# Substitutions in an antibody Fv directed at a cyanobacterial protein

The starting design was an antibody Fv set against a largely helical surface of a putative transcriptional regulator from Cyanobacteriota. All complexes described here were modeled, and the binding outcomes were predicted from them rather than measured.

Target sequence: MGSSSRITAGVKKTLSLKQPQVGYLIRELRQLAGLTQEQFALRLGVAYATINRWENARVQPSSLALQQIRAVIDELGESPSPQLREGSRNLLLSYLEIQD

Starting design: VH: EVQLVESGPALVKPTQTLTLTCSFSGFSLNTSRVWMSWIRQPPGKALEWLALIVYFDGEDYITYSSSLKTRLTISKDTSKSQVVLTMTNMDPVDTATYYCARMLKERGTPVIYIDLWGRGTLVTVSS VL: QPVLTQPPSASGTPGQRVTISCSGSSSNFEFYFVSWYQQVPGTAPKLLIYGNDKRASGVPDRFSGSKSATSASLAISGLQSEDEADYYCAAIPSPATGIYVFGGGTKLTVL

Co-folded model of the target and the binder:
Amino acid sequence: MGSSSRITAGVKKTLSLKQPQVGYLIRELRQLAGLTQEQFALRLGVAYATINRWENARVQPSSLALQQIRAVIDELGESPSPQLREGSRNLLLSYLEIQD
Amino acid sequence: EVQLVESGPALVKPTQTLTLTCSFSGFSLNTSRVWMSWIRQPPGKALEWLALIVYFDGEDYITYSSSLKTRLTISKDTSKSQVVLTMTNMDPVDTATYYCARMLKERGTPVIYIDLWGRGTLVTVSS
Amino acid sequence: QPVLTQPPSASGTPGQRVTISCSGSSSNFEFYFVSWYQQVPGTAPKLLIYGNDKRASGVPDRFSGSKSATSASLAISGLQSEDEADYYCAAIPSPATGIYVFGGGTKLTVL
């Protein structure tokens, strides 16, 4: 008993959000992390204009981009800061679509 | 039928700890679409949200009002269909009607709202 | 943290249309989802509007909500004497915080 349930407890689902909700999530995540759009772009390896377009609902992020965004949420969920851990969990609670 | 009923003392003395129980029926808390909250309202004054609790992915998530965070504890006992609020170090300014509330969350958006309020219970903190 | 501001009072005569505003000081207000609650004196609040403009079950269609980038409004058309109550807007200003916030309330008087 005990540790065998790790794979069922993990939050492994990819984000499947569409605009405009995904743009709201991206902005909230960036603000939670305390980053400018330029800094967030550097973090994700994308152009500044890409972050701006995502946040303003002009472009849907690719599935690969959504994986990168999810990885930031997961990283903050392991932060020593309670504010970052709680904030990242609240974002998942607000935006993650659960299939039941 | 869906119901929320608050219970607890009508009168507490300064410095005492208040414990309020919300007994609910007609729904379950085993979903992230149902959030439970406490709100208070001093006589003649505005509504003030205090705390919430919600189940998500095997865990309970709890949020407190930032100004009252150090004084509040919220918990649930799903076997008894109860949500409990504890507030420490009561003061006459905490005299208020305390409401239990059910919140509903829309799927895939941050839309959340109180769809059901309890009747409220007046708690007076003696001066 | 963001504050929701409502006028402290409003008034109208029966049959008129009245609006009650709710404004936020944050640049993020355009992303808020606003709810409206009615509280008749001596009773618990009840839901009127959620998600900016969606009417709760059983609420007459003379109640409506709207939202702009900087303000939300509750409109009551065909004002009736039983509409005399306190009205509160509410939202979560930042989903990351999870903190629910009420406006200060508006006392509506039906003259």

Numbering runs sequentially along each chain and follows no antibody scheme. Binder residues carry the prefix VH or VL, and all others belong to the target.

VH W35, VH V54, VH F56 and VH Y61 clustered around L93, while CDR-H3 reached Q21, S94 and Y95. In CDR-L1, VL F31 and VL F33 lay against Y24, and VL N28 hydrogen-bonded to Q31. CDR-L3 spanned two helices, meeting E28 on one and N90, L91 and Y95 on the other. Each new design was made from the best so far, termed the parent, and compared with it.

## 1. VL A96N

VL A96N was expected to reduce affinity. In CDR-L3, the alanine had rested against L91 and hydrogen-bonded through its backbone to N90. Asparagine kept both contacts, reached G87 and bonded to E28. Elsewhere, VH P110 gained contacts, but VH K105 lost its bond to the backbone of target S94. The local gains did not explain the decline, and alanine was retained.

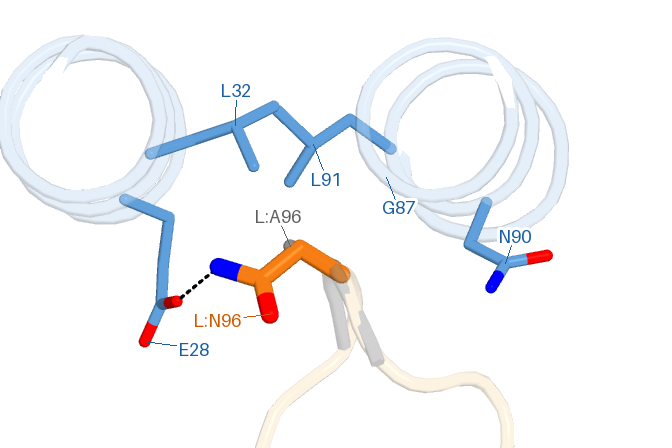
VL A96N is shown with the old side chain in gray, the new one in orange, and target E28, L32, G87, N90 and L91 in blue. In every panel, a dashed line is a polar contact in that particular model; only those that persist from model to model count as bonds in the text.

## 2. VL E30D

VL E30D left predicted affinity about the same. The CDR-L1 glutamate had no stable target contact, and the shorter aspartate, with the same charge, only grazed Y24 and R27. The parent was kept.

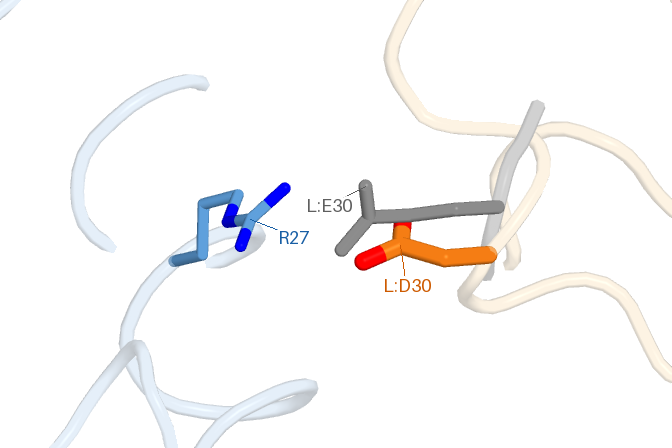
VL E30D is shown beside target R27.

## 3. VH M36L

VH M36L was expected neither to help nor to hurt. Neither hydrophobic side chain engaged the target steadily from this CDR-H1 position. A hydrogen bond appeared between VH T31 and D100 without evident benefit, and the substitution was set aside.

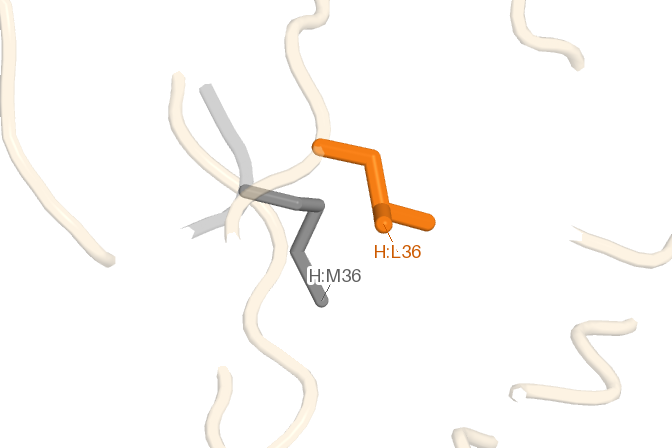
VH M36L is shown with no target residue near enough to draw.

## 4. VL F31L/F33L/A96I

Together, VL F31L/F33L/A96I were expected to hurt binding. VL L31 still met Y24 but exchanged R27 for E28, while VL L33 lost hold of Y24. VL I96 extended the alanine's contacts to E28 and L32, and VL E30 formed a salt bridge with R27. These gains did not rescue the design, and no single substitution could be blamed. None was kept.

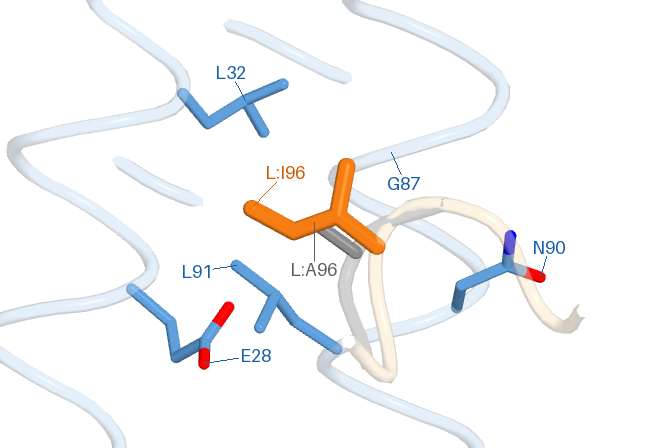
VL A96I is shown among target E28, L32, G87, N90 and L91.

## 5. VL E30D/A56P/P95M

VL E30D/A56P/P95M was expected to enhance affinity, and became the parent. In CDR-L3, methionine preserved the proline's contacts with E28 and Y95, reached target S94 and added a backbone hydrogen bond to E28. Replacing proline frees the backbone and here supplied a longer, flexible side chain, which may have improved the fit between the helices.

VL D30 now formed a salt bridge with R27, whereas VL P56 in CDR-L2, like the alanine before it, made no lasting contact. Since VL E30D alone had been neutral, methionine was a plausible contributor, although its effect was not isolated.

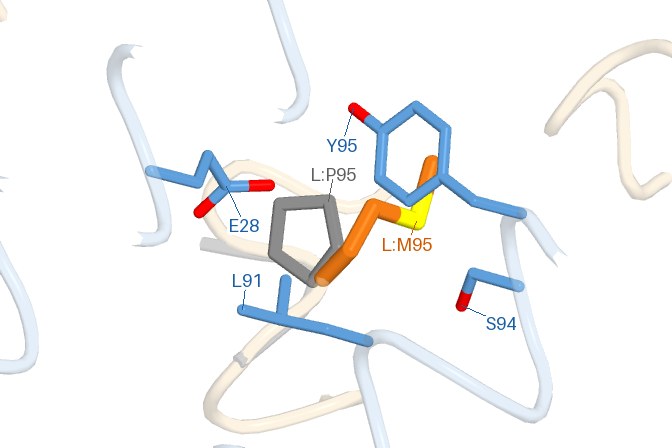
VL P95M is shown with target E28, L91, S94 and Y95.

## 6. VH Y61W/VL F33S

No appreciable change in affinity was expected from VH Y61W/VL F33S. In CDR-H2, tryptophan stayed against R89 but gave up the tyrosine's contact with L93 and its bond to the S3 backbone. The small VL S33 no longer reached Y24. A new salt bridge between VH E59 and R89 may have offset these losses. The parent stood.

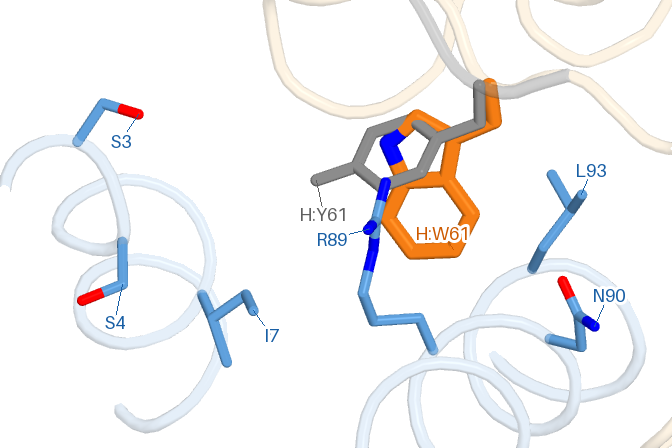
VH Y61W is shown with target S3, S4, I7, R89, N90 and L93.

## 7. VL T97G/G98L

The pair VL T97G/G98L was expected to help binding, and both substitutions were carried forward. In the parent, these CDR-L3 positions had only brushed N90. VL G97 remained marginal, but VL L98 settled against that residue, while VH P110 lost contact with target S94. Leucine probably supplied surface that glycine lacked, and the relocated glycine may have let the loop accommodate it, but their contributions were not separated.

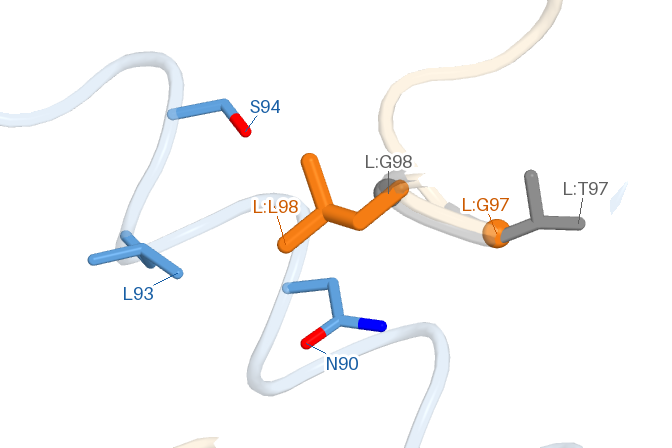
VL T97G/G98L is shown near target N90, L93 and S94.

## 8. VL S94K/A96R

VL S94K/A96R was expected to reduce affinity. Lysine forfeited the serine's hydrogen bond to E28. Arginine kept the alanine's contacts and added a salt bridge to E28, a hydrogen bond to Q31 and contact with L32. Two long, positively charged side chains so close together may have cost more in repulsion and desolvation than they recovered. Both were discarded.

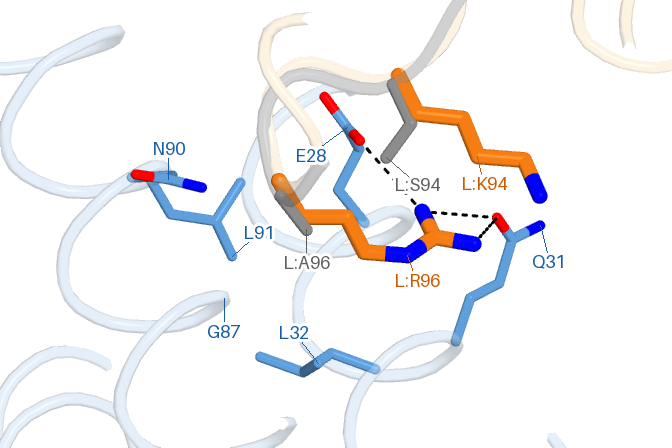
VL S94K/A96R is shown with target E28, Q31, L32, G87, N90 and L91.

## 9. VH G108S/VL M95P/VL G97T

Combining VH G108S with the reversions VL M95P/G97T was expected to hurt, so the parent was retained. VH S108 in CDR-H3 and VL T97 skimmed the target, as the glycines had. Proline lost the backbone bond to E28 and the contact with target S94, and VL A96 slipped from G87. This pattern supported a role for VL M95 without proving it.

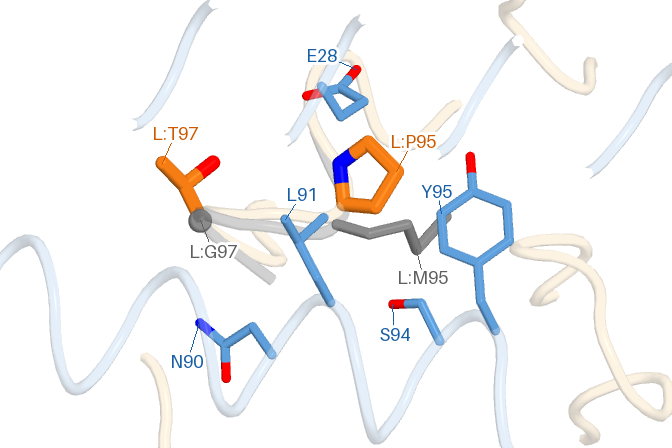
VL M95P/G97T is shown with target E28, N90, L91, S94 and Y95.

## 10. VL D30Y/S94F/M95P

VL D30Y/S94F/M95P was expected to reduce affinity sharply. Tyrosine traded the R27 salt bridge for contact with Y24, and phenylalanine abandoned the E28 hydrogen bond to lie against N90 and target S94. Proline bonded through its backbone to N90 instead of E28. The bonds from VL N28 to Q31 and from VL A96 to N90 also disappeared. This broad loss of polar pairing probably explained the size of the decline, and the design was dropped.

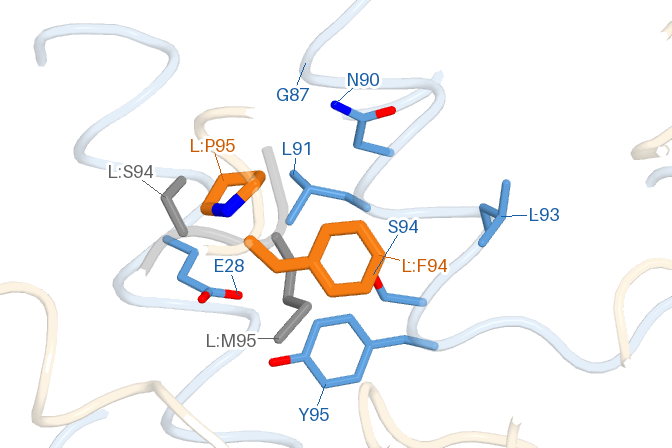
VL S94F/M95P is shown with target E28, G87, N90, L91, L93, S94 and Y95.

## 11. VH F56E

With VH F56E, affinity was expected to hold steady. The CDR-H2 phenylalanine had covered a hydrophobic patch formed by V11, L92, L93 and I98. Of these, glutamate retained only L93, and the contacts of VH V54 with L93 and VH R107 with E97 lapsed. Its new salt bridge to K13 perhaps compensated. Phenylalanine was kept.

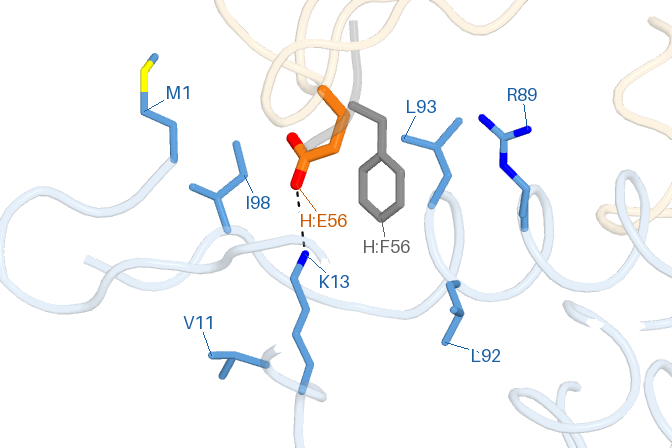
VH F56E is shown with target residues including V11, K13, L92, L93 and I98.

## 12. VL F31I

The single substitution VL F31I was expected to enhance affinity, and it entered the parent. Isoleucine touched the same residues as phenylalanine: Y24, R27 and E28. Nearby, VL N28 gained a hydrogen bond to R27; farther away, VH Y61 met L93 and VH R107 lost its salt bridge to E97. The compact, branched side chain may have seated CDR-L1 better against the helix.

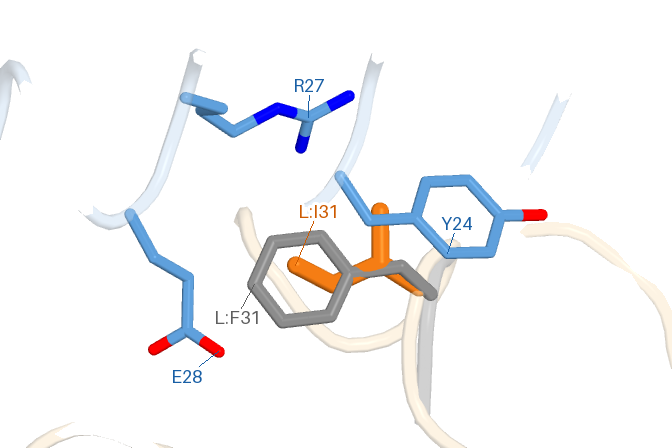
VL F31I is shown against target Y24, R27 and E28.

## 13. VH Y61N/VL A96W

VH Y61N/VL A96W made little difference to expected affinity and was not adopted. Asparagine maintained contact with R89 and L93 while hydrogen-bonding to R89 and N90. Tryptophan added E28 and L32 to the alanine's partners, but VL S94 lost its bond to E28 and VL L98 left L93. Gains and losses may have balanced. Because tryptophan was tolerated here, bulk alone seemed unlikely to explain the earlier results at VL position 96.

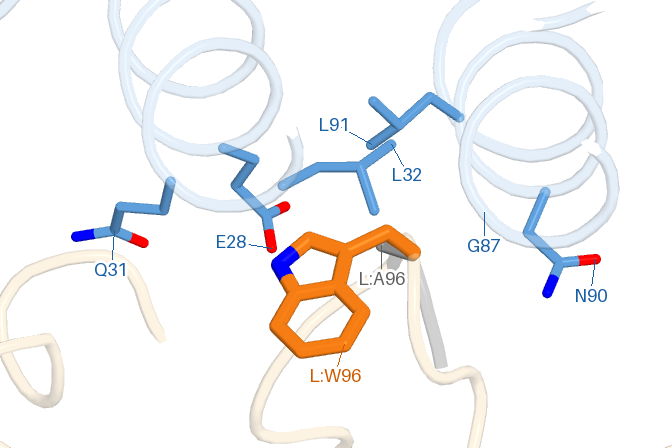
VL A96W is shown among target E28, Q31, L32, G87, N90 and L91.

## 14. VH F56M

Predicted affinity was essentially unchanged by VH F56M. Methionine held L93 but relinquished V11, L92 and I98, and VL L98 lost contact with L93. As with glutamate, the ring's wider coverage appeared dispensable. The parent remained in place.

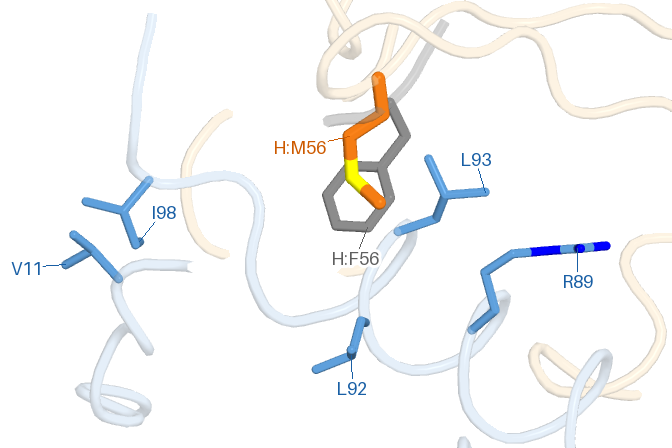
VH F56M is shown with target V11, R89, L92, L93 and I98.

## 15. VH R33Y

VH R33Y was expected to be neutral for binding. The CDR-H1 arginine had scarcely reached D100, whereas tyrosine lay against I98 and hydrogen-bonded to its backbone. However, VH Y61 and VL L98 withdrew from L93, and VL I31 from R27, possibly canceling the gain. The substitution was not retained.

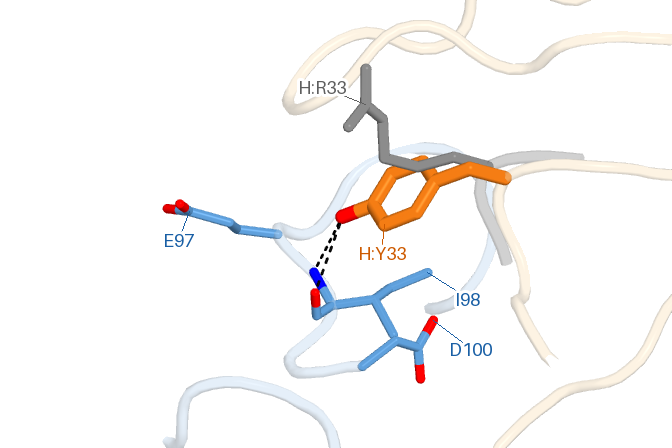
VH R33Y is shown beside target E97, I98 and D100.

## The resulting design and the target's preferences

Design 12 was the best overall. It carried VL E30D/F31I/A56P/P95M/T97G/G98L with VH unchanged, a set expected to enhance affinity greatly over the start, and its interface was modeled with confidence.

Final design: VH: EVQLVESGPALVKPTQTLTLTCSFSGFSLNTSRVWMSWIRQPPGKALEWLALIVYFDGEDYITYSSSLKTRLTISKDTSKSQVVLTMTNMDPVDTATYYCARMLKERGTPVIYIDLWGRGTLVTVSS VL: QPVLTQPPSASGTPGQRVTISCSGSSSNFDIYFVSWYQQVPGTAPKLLIYGNDKRPSGVPDRFSGSKSATSASLAISGLQSEDEADYYCAAIPSMAGLIYVFGGGTKLTVL

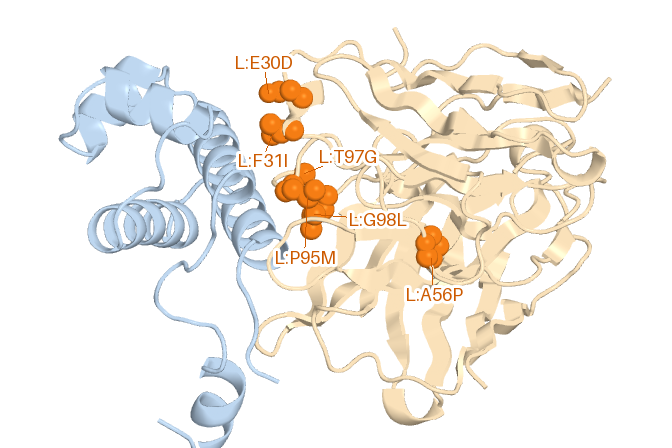
The whole final complex is shown with the target in pale blue, the binder in pale orange, and side chains differing from the start as orange spheres.

The predictions favored a binder that combined short polar side chains with aliphatic ones across the two helices. In CDR-L1, this meant hydrogen bonds from VL N28 to R27 and Q31, an acidic VL D30 opposite R27, and a branched VL I31 against Y24, R27 and E28. In CDR-L3, it meant a small hydroxyl at VL S94 facing E28, a flexible VL M95 spanning E28 and Y95, and VL G97 followed by VL L98 against N90 and L93. Only VL F31I showed a predicted benefit on its own; the other retained substitutions arrived in groups.

VH supplied a largely hydrophobic surround for L93, although VH positions 56 and 61 tolerated quite different side chains. The predictions disfavored asparagine at VL 96, paired positive charges at VL 94 and VL 96, and the combination VL F31L/F33L/A96I. They also disfavored both designs that restored proline at VL 95, above all the one in which aromatic substitutions also displaced the polar partners of R27 and E28.